The target was the bacterial PTS system maltose and glucose-specific transporter subunit IICB.

Target sequence: MPGAPGKSGYNVPAILEALGGADNIVSLDNCITRLRLSVKDMSLVNVQALKDNRAIGVVQLNQHNLQVVIGPQVQSVKDEMAGLMHTVQA

Starting minibinder sequence: SKVVKEFEFEGVKVKVKKYKGYYVIELLGVAVEVDPQENGKYLAFPNIILKDGTPIPVLEDNEVINIPDKDEEELIRKVKRLAKRIYEKYIKQ

In silico complex, binder last:
Amino acid sequence: MPGAPGKSGYNVPAILEALGGADNIVSLDNCITRLRLSVKDMSLVNVQALKDNRAIGVVQLNQHNLQVVIGPQVQSVKDEMAGLMHTVQA
Amino acid sequence: SKVVKEFEFEGVKVKVKKYKGYYVIELLGVAVEVDPQENGKYLAFPNIILKDGTPIPVLEDNEVINIPDKDEEELIRKVKRLAKRIYEKYIKQ
Repeated sequence: MPGAPGKSGYNVPAILEALGGADNIVSLDNCITRLRLSVKDMSLVNVQALKDNRAIGVVQLNQHNLQVVIGPQVQSVKDEMAGLMHTVQA
Repeated sequence: SKVVKEFEFEGVKVKVKKYKGYYVIELLGVAVEVDPQENGKYLAFPNIILKDGTPIPVLEDNEVINIPDKDEEELIRKVKRLAKRIYEKYIKQ
């Protein structure tokens, strides 16, 4: 069942909203402890909301690329976020 | 795709994993993600790897590494120095 909140221990819907929603995300991946994202409009990214939802830090690389430091659960957060972006049907 | 390279550099075992757009260089219980930037700059993000494999980011020790000629050996040397500092500061007992 998709939508088991807290499997990663994170409020992933809130993190996704803080990134400007699924429509703002061009690419989503992760590395060891960080989400690696490209976004359409960086002004839609709410860094404080990310931190309020347990992001340890945010690194903006350029106008369209940023990384969100999550920690050991980053793979679970990325997978849950991708699921929200791709399996929402109505 | 990933290319795994293992070697000994100045007496330390080093593993290099190459991904699309970044490297992960592992040594001394530290995994350093290295993001190439323009003009020979590399962003280095160290993580401590616990015994169970859990990675812990070390945000205060993120580093910008400058290799103007993009010499891979010099990059490895500087990443090794960073990893050694992390090891001495957080891992060595």

All structures and effects on binding described here were computational predictions, not measurements.

## Step 1: D35E/P55V

Binder Asp35 formed salt bridges with target Arg34 and Arg36 and a hydrogen bond to Gln67; binder Pro55 lay against target Ile32, Thr33 and Pro72. When introduced into this binder, D35E/P55V impaired predicted binding and was dropped. Glu35 lost the bridge to target Arg34, and Val55 lost target Pro72. Either the longer acid or the missing proline ring could have spoiled the fit.

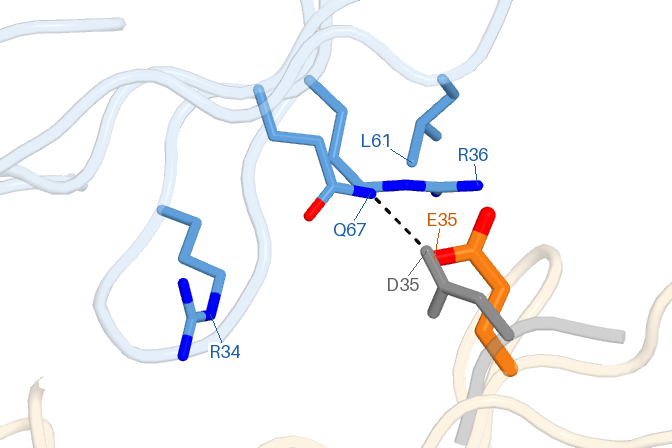
D35E near target Arg34, Arg36 and Gln67, with the old side chain gray, the new one orange and target residues blue. Throughout, dashed lines are the polar contacts of just the one model drawn; the text counts only contacts that most of the models share.

## Step 2: P55V/P57L

Binder Pro55 covered target Ile32, Thr33 and Pro72, while binder Pro57 rested on target Thr33 and Val69. Following P55V/P57L, the target was predicted to be bound far worse than by the running best. The variant could not be placed reliably. Prolines restrict the backbone, so losing both may have loosened this contact strand.

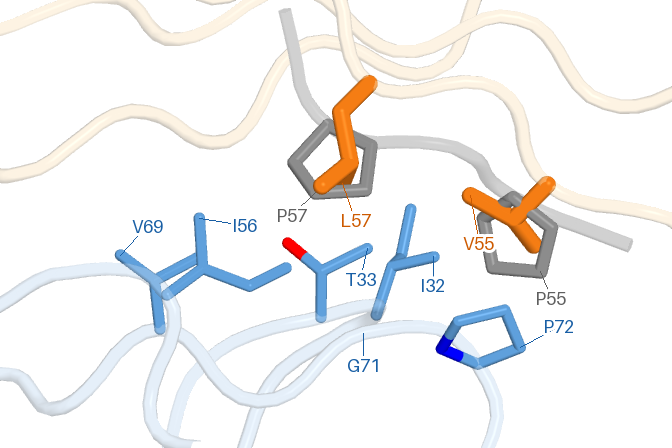
P55V/P57L beside target Ile32, Thr33, Val69 and Pro72.

## Step 3: D35Y/P57E

Binder Asp35 paired with target Arg34 and Arg36, and binder Pro57 contacted target Thr33 and Val69. The computed consequence of D35Y/P57E was greatly weakened binding. No dependable binding arrangement emerged. Removing an acid from the arginines and adding one beside a nonpolar valine were both plausible causes.

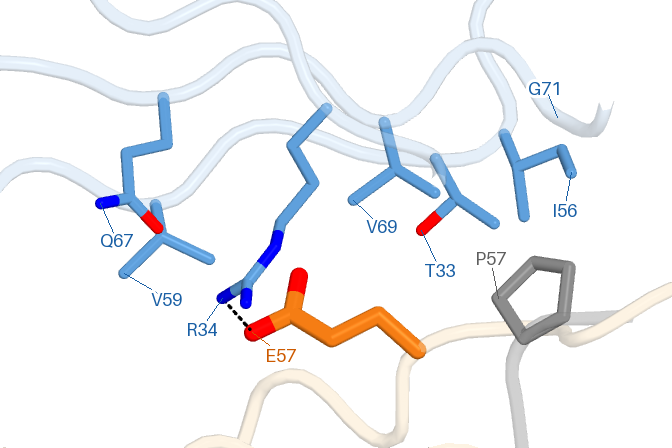
P57E with target Thr33, Ile56 and Val69.

## Step 4: L43Y/F45L

Binder Leu43 only grazed target Leu61, and binder Phe45 lay against target Arg34 and Val59. In the predictions, L43Y/F45L appeared neutral, so the starting design remained the running best. Tyr43 reached target Val59, while Leu45 contacted target Arg34 and Val69. The larger residue at 43 may have compensated for the smaller one at 45.

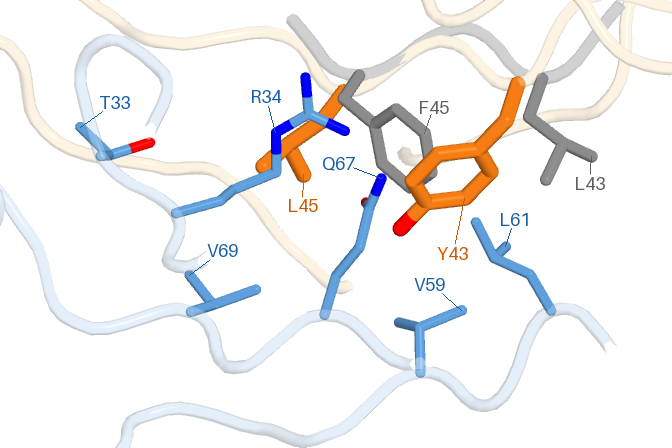
L43Y/F45L near target Arg34, Val59, Leu61 and Val69.

## Step 5: N47L/P57Y

Binder Asn47 hydrogen-bonded to target Thr33, and binder Pro57 sat on target Thr33 and Val69. The N47L/P57Y variant was predicted to lose much of its affinity. Its position on the target was uncertain. Leucine's side chain cannot hydrogen-bond, and tyrosine may have been too bulky for the proline's site.

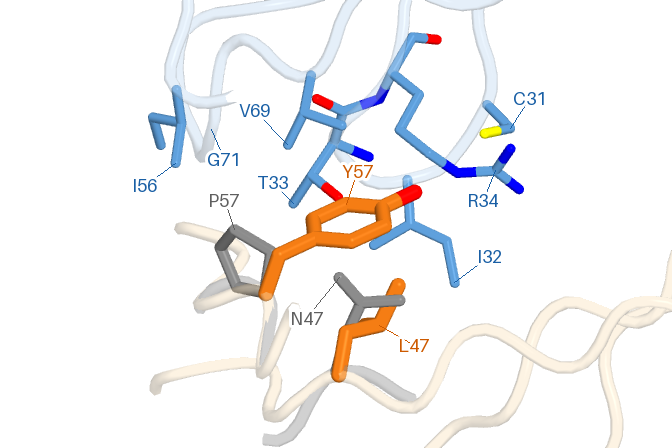
N47L/P57Y, superimposed on the earlier design's pose, with target Ile32, Thr33 and Val69.

## Step 6: L43Y/D61E

Binder Leu43 made marginal contact with target Leu61; binder Asp61, in a loop, had no consistent partner. When introduced together, L43Y/D61E improved predicted binding and gave a new running best. Tyr43 now packed against target Leu61, whereas binder Glu61 still lacked a steady contact. The aromatic ring's longer reach was the likelier explanation, although neither replacement was tested alone.

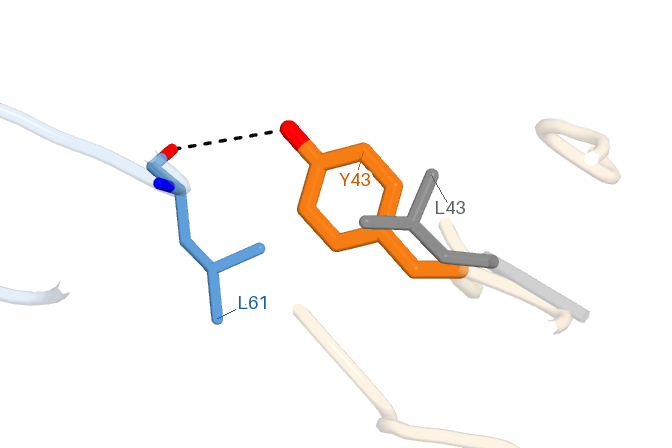
L43Y beside target Leu61.

## Step 7: E33R/Y43F

Binder Glu33 lay against target Cys31, hydrogen-bonded to the Ile32 backbone and formed a salt bridge with Arg34; binder Tyr43 contacted target Leu61. Following E33R/Y43F, modelled binding was far worse than that of the running best. No reliable complex was obtained. Reversing the charge next to target Arg34 probably caused repulsion, though loss of the tyrosine hydroxyl may have contributed.

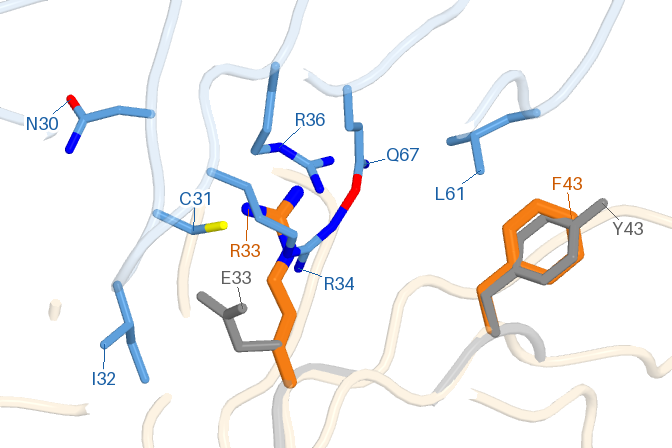
E33R/Y43F, overlaid on the earlier design's pose, with target Ile32, Arg34 and Leu61.

## Step 8: Y22D/D35E

Binder Tyr22 rested on target Cys31 and Arg36, and binder Asp35 engaged target Arg34, Arg36 and Gln67. The predicted consequence of Y22D/D35E was much weaker binding. Asp22 formed a salt bridge with target Arg36 but left Cys31, while Glu35 retained the old polar partners. Elsewhere, binder Glu33 lost its packing against target Arg34, and binder Leu59 left target Val69. Charge pairing apparently could not make up for the altered fit.

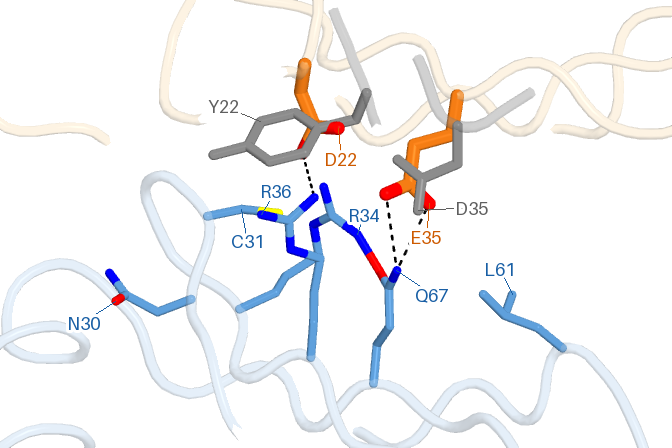
Y22D/D35E with target Cys31, Arg34, Arg36 and Gln67.

## Step 9: Y22D/L59M

Binder Tyr22 contacted target Cys31 and Arg36, and the binder loop residue Leu59 touched target Ile56 and Val69. As modelled, Y22D/L59M appeared to boost binding, and both replacements were carried forward. Asp22 kept the tyrosine's partners and formed salt bridges with target Arg34 and Arg36. Met59 lay over target Gly57 and Val69, and binder Glu33 gained hydrogen bonds to target Thr33. Because step 8 shared Y22D, the contrast suggested that flexible methionine suited this surface, that Glu35 had been costly, or both.

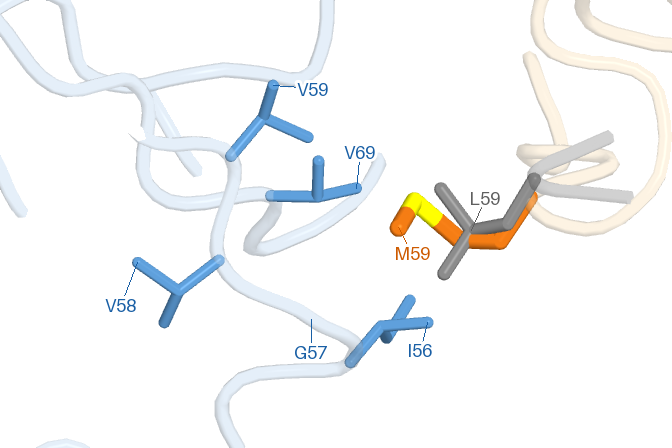
L59M near target Ile56, Gly57 and Val69.

## Step 10: Y19M/P57H

Binder Tyr19 touched target Cys31 and Ile32, while binder Pro57 nestled among target Thr33, Ile56, Val69 and Gly71. The Y19M/P57H variant showed a large loss of computed affinity. Met19 kept the same partners, but His57 exchanged target Ile56 and Gly71 for Arg34, which lost its salt bridge to binder Asp35. The larger histidine probably disturbed the neighbouring polar network.

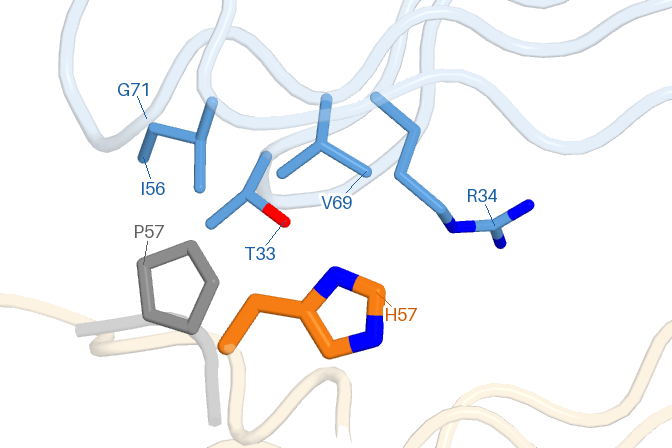
P57H among target Thr33, Arg34, Val69 and Gly71.

## Step 11: G21D/Q37T

Binder Gly21, in a loop, brushed target Arg36, and binder Gln37 scarcely reached target Leu61. When introduced into the running best, G21D/Q37T severely impaired predicted binding. Neither new residue held a steady target contact, and the contacts did not explain the loss. The loop may have needed glycine's backbone freedom.

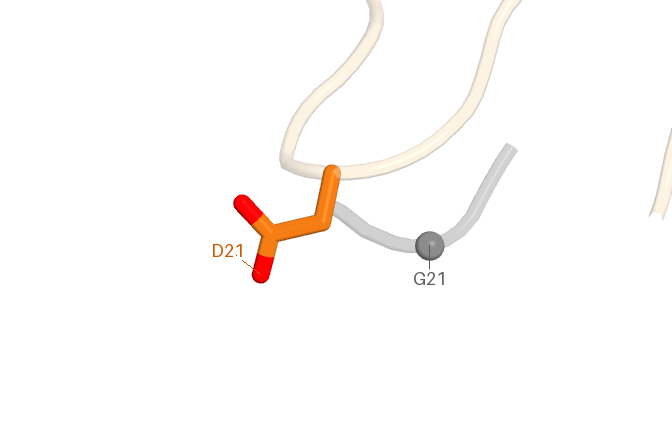
G21D, with the old binder superimposed on the new pose and no target residue close enough to draw.

## Step 12: P55M/M59Y

Binder Pro55 lay on target Ile32, Thr33 and Pro72, and binder Met59 on target Gly57 and Val69. Following P55M/M59Y, the target was expected to be bound far less well than by the running best. Tyr59 added contacts with target Ile56 and Val58, including a hydrogen bond to the latter's backbone. However, Met55 retained only target Ile32, and binder Asp35 lost its bridge to target Arg34. These losses seemingly outweighed the tyrosine's broader contact.

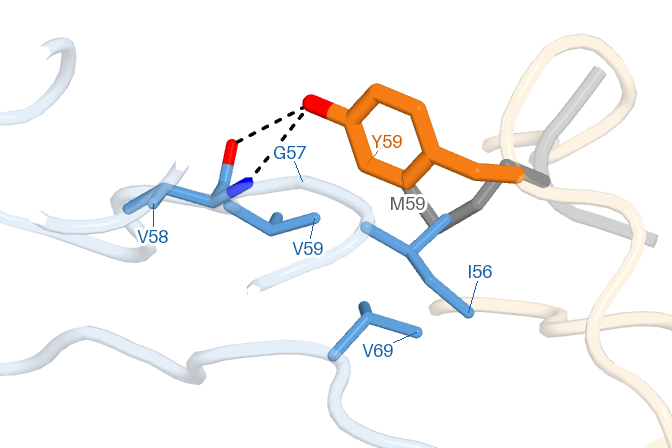
M59Y along target Ile56, Gly57, Val58 and Val69.

## Step 13: D22Y/Q37L

Binder Asp22 touched target Cys31 and paired with Arg34 and Arg36; binder Gln37 skimmed target Leu61. The computed consequence of D22Y/Q37L was strengthened binding, and the variant became the running best. The restored Tyr22 packed against target Cys31 and Arg36, while Leu37 remained peripheral. Binder Tyr43 gained target Val59, and binder Phe45 gained target Val69. Better nonpolar packing may have more than repaid the lost salt bridges.

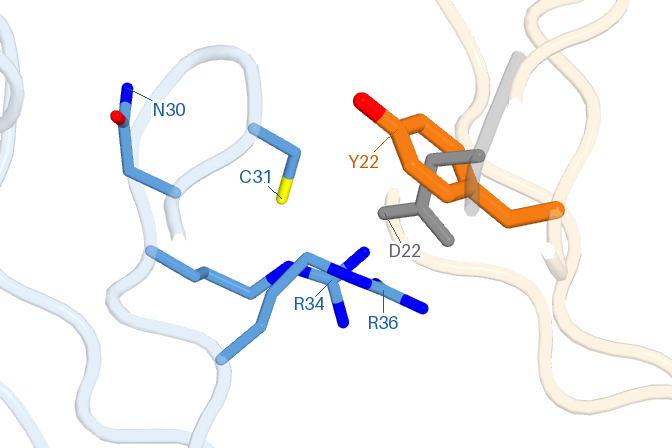
D22Y beside target Cys31, Arg34 and Arg36.

## Step 14: F45W/I56W

Binder Phe45 contacted target Arg34 and Val69, and binder Ile56 lightly touched target Pro72. In the predictions, F45W/I56W appeared to compromise binding severely. Trp45 added target Val59 and Trp56 settled against target Pro72, but binder Tyr43 and Met59 lost target Val59 and Gly57, respectively. The bulky rings may have displaced their neighbours.

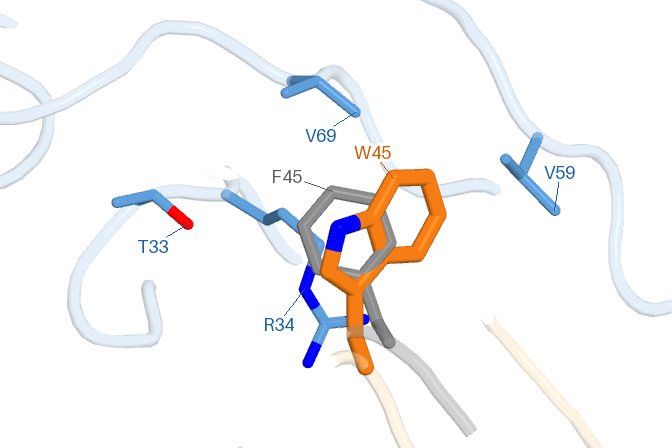
F45W with target Arg34, Val59 and Val69.

## Step 15: F45Q/P55I

Binder Phe45 rested on target Arg34 and Val69, and binder Pro55 on target Ile32, Thr33 and Pro72. The F45Q/P55I variant lost much of its predicted affinity. Gln45 no longer reached target Val69, and Ile55 lost target Pro72, as valine and methionine had. Reduced nonpolar contact at either site was a likely cause.

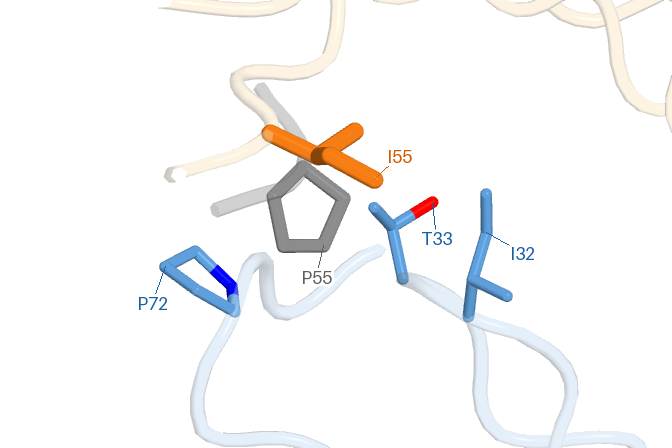
P55I near target Ile32, Thr33 and Pro72.

## Step 16: Y43E/P57S

Binder Tyr43 covered target Val59 and Leu61, and binder Pro57 contacted target Thr33, Val69 and Gly71. When introduced into this binder, Y43E/P57S greatly impaired modelled binding. Glu43 and Ser57 made only glancing contacts. A charged side chain and a small polar one were probably poor matches for these largely nonpolar patches.

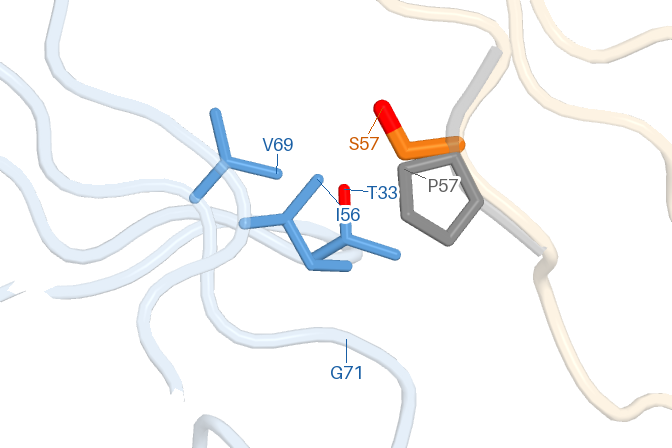
P57S with target Thr33, Val69 and Gly71.

## Final design and target preferences

The overall best design came from step 13. It carried Q37L/L43Y/L59M/D61E, had a confidently modelled interface and was predicted to bind far better than the starting design.

Final sequence: SKVVKEFEFEGVKVKVKKYKGYYVIELLGVAVEVDPLENGKYYAFPNIILKDGTPIPVMEENEVINIPDKDEEELIRKVKRLAKRIYEKYIKQ

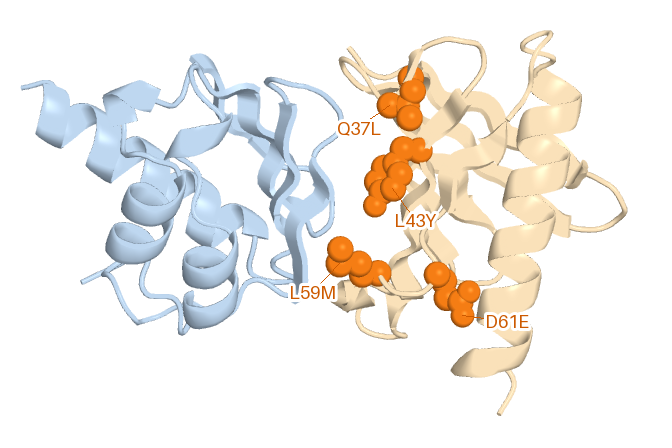
The whole final complex, with the target pale blue, the binder pale orange and side chains that differ from the start as orange spheres.

The predictions favored a binder with acids facing target Arg34 and Arg36, supplied by binder Glu33 and the short Asp35. They also favored compact prolines at binder positions 55 and 57, against target Ile32, Thr33, Val69, Gly71 and Pro72. Every variant that altered one of these four binder positions fared worse, although replacements always came in pairs. Binder Asn47 kept its hydrogen bond to target Thr33, and the untested binder Val24 and Thr54 contacted target Ile32 and Pro72, respectively.

Around this core, the predictions favored moderately large side chains with nonpolar surface: binder Tyr43 on target Val59 and Leu61, binder Phe45 on target Arg34 and Val69, and binder Met59 on target Ile56, Gly57 and Val69. In the binder, Leu45 was tolerated alongside Tyr43, and position 22 accepted tyrosine or aspartate depending on the accompanying replacement.

Disfavored variants included those with a positive charge at binder position 33, a longer or uncharged residue at 35, loss of either proline or of Gly21, glutamate at 43, glutamine at 45, or paired tryptophans at 45 and 56. Added contacts did not improve predicted binding when they came at the expense of the prolines' fit.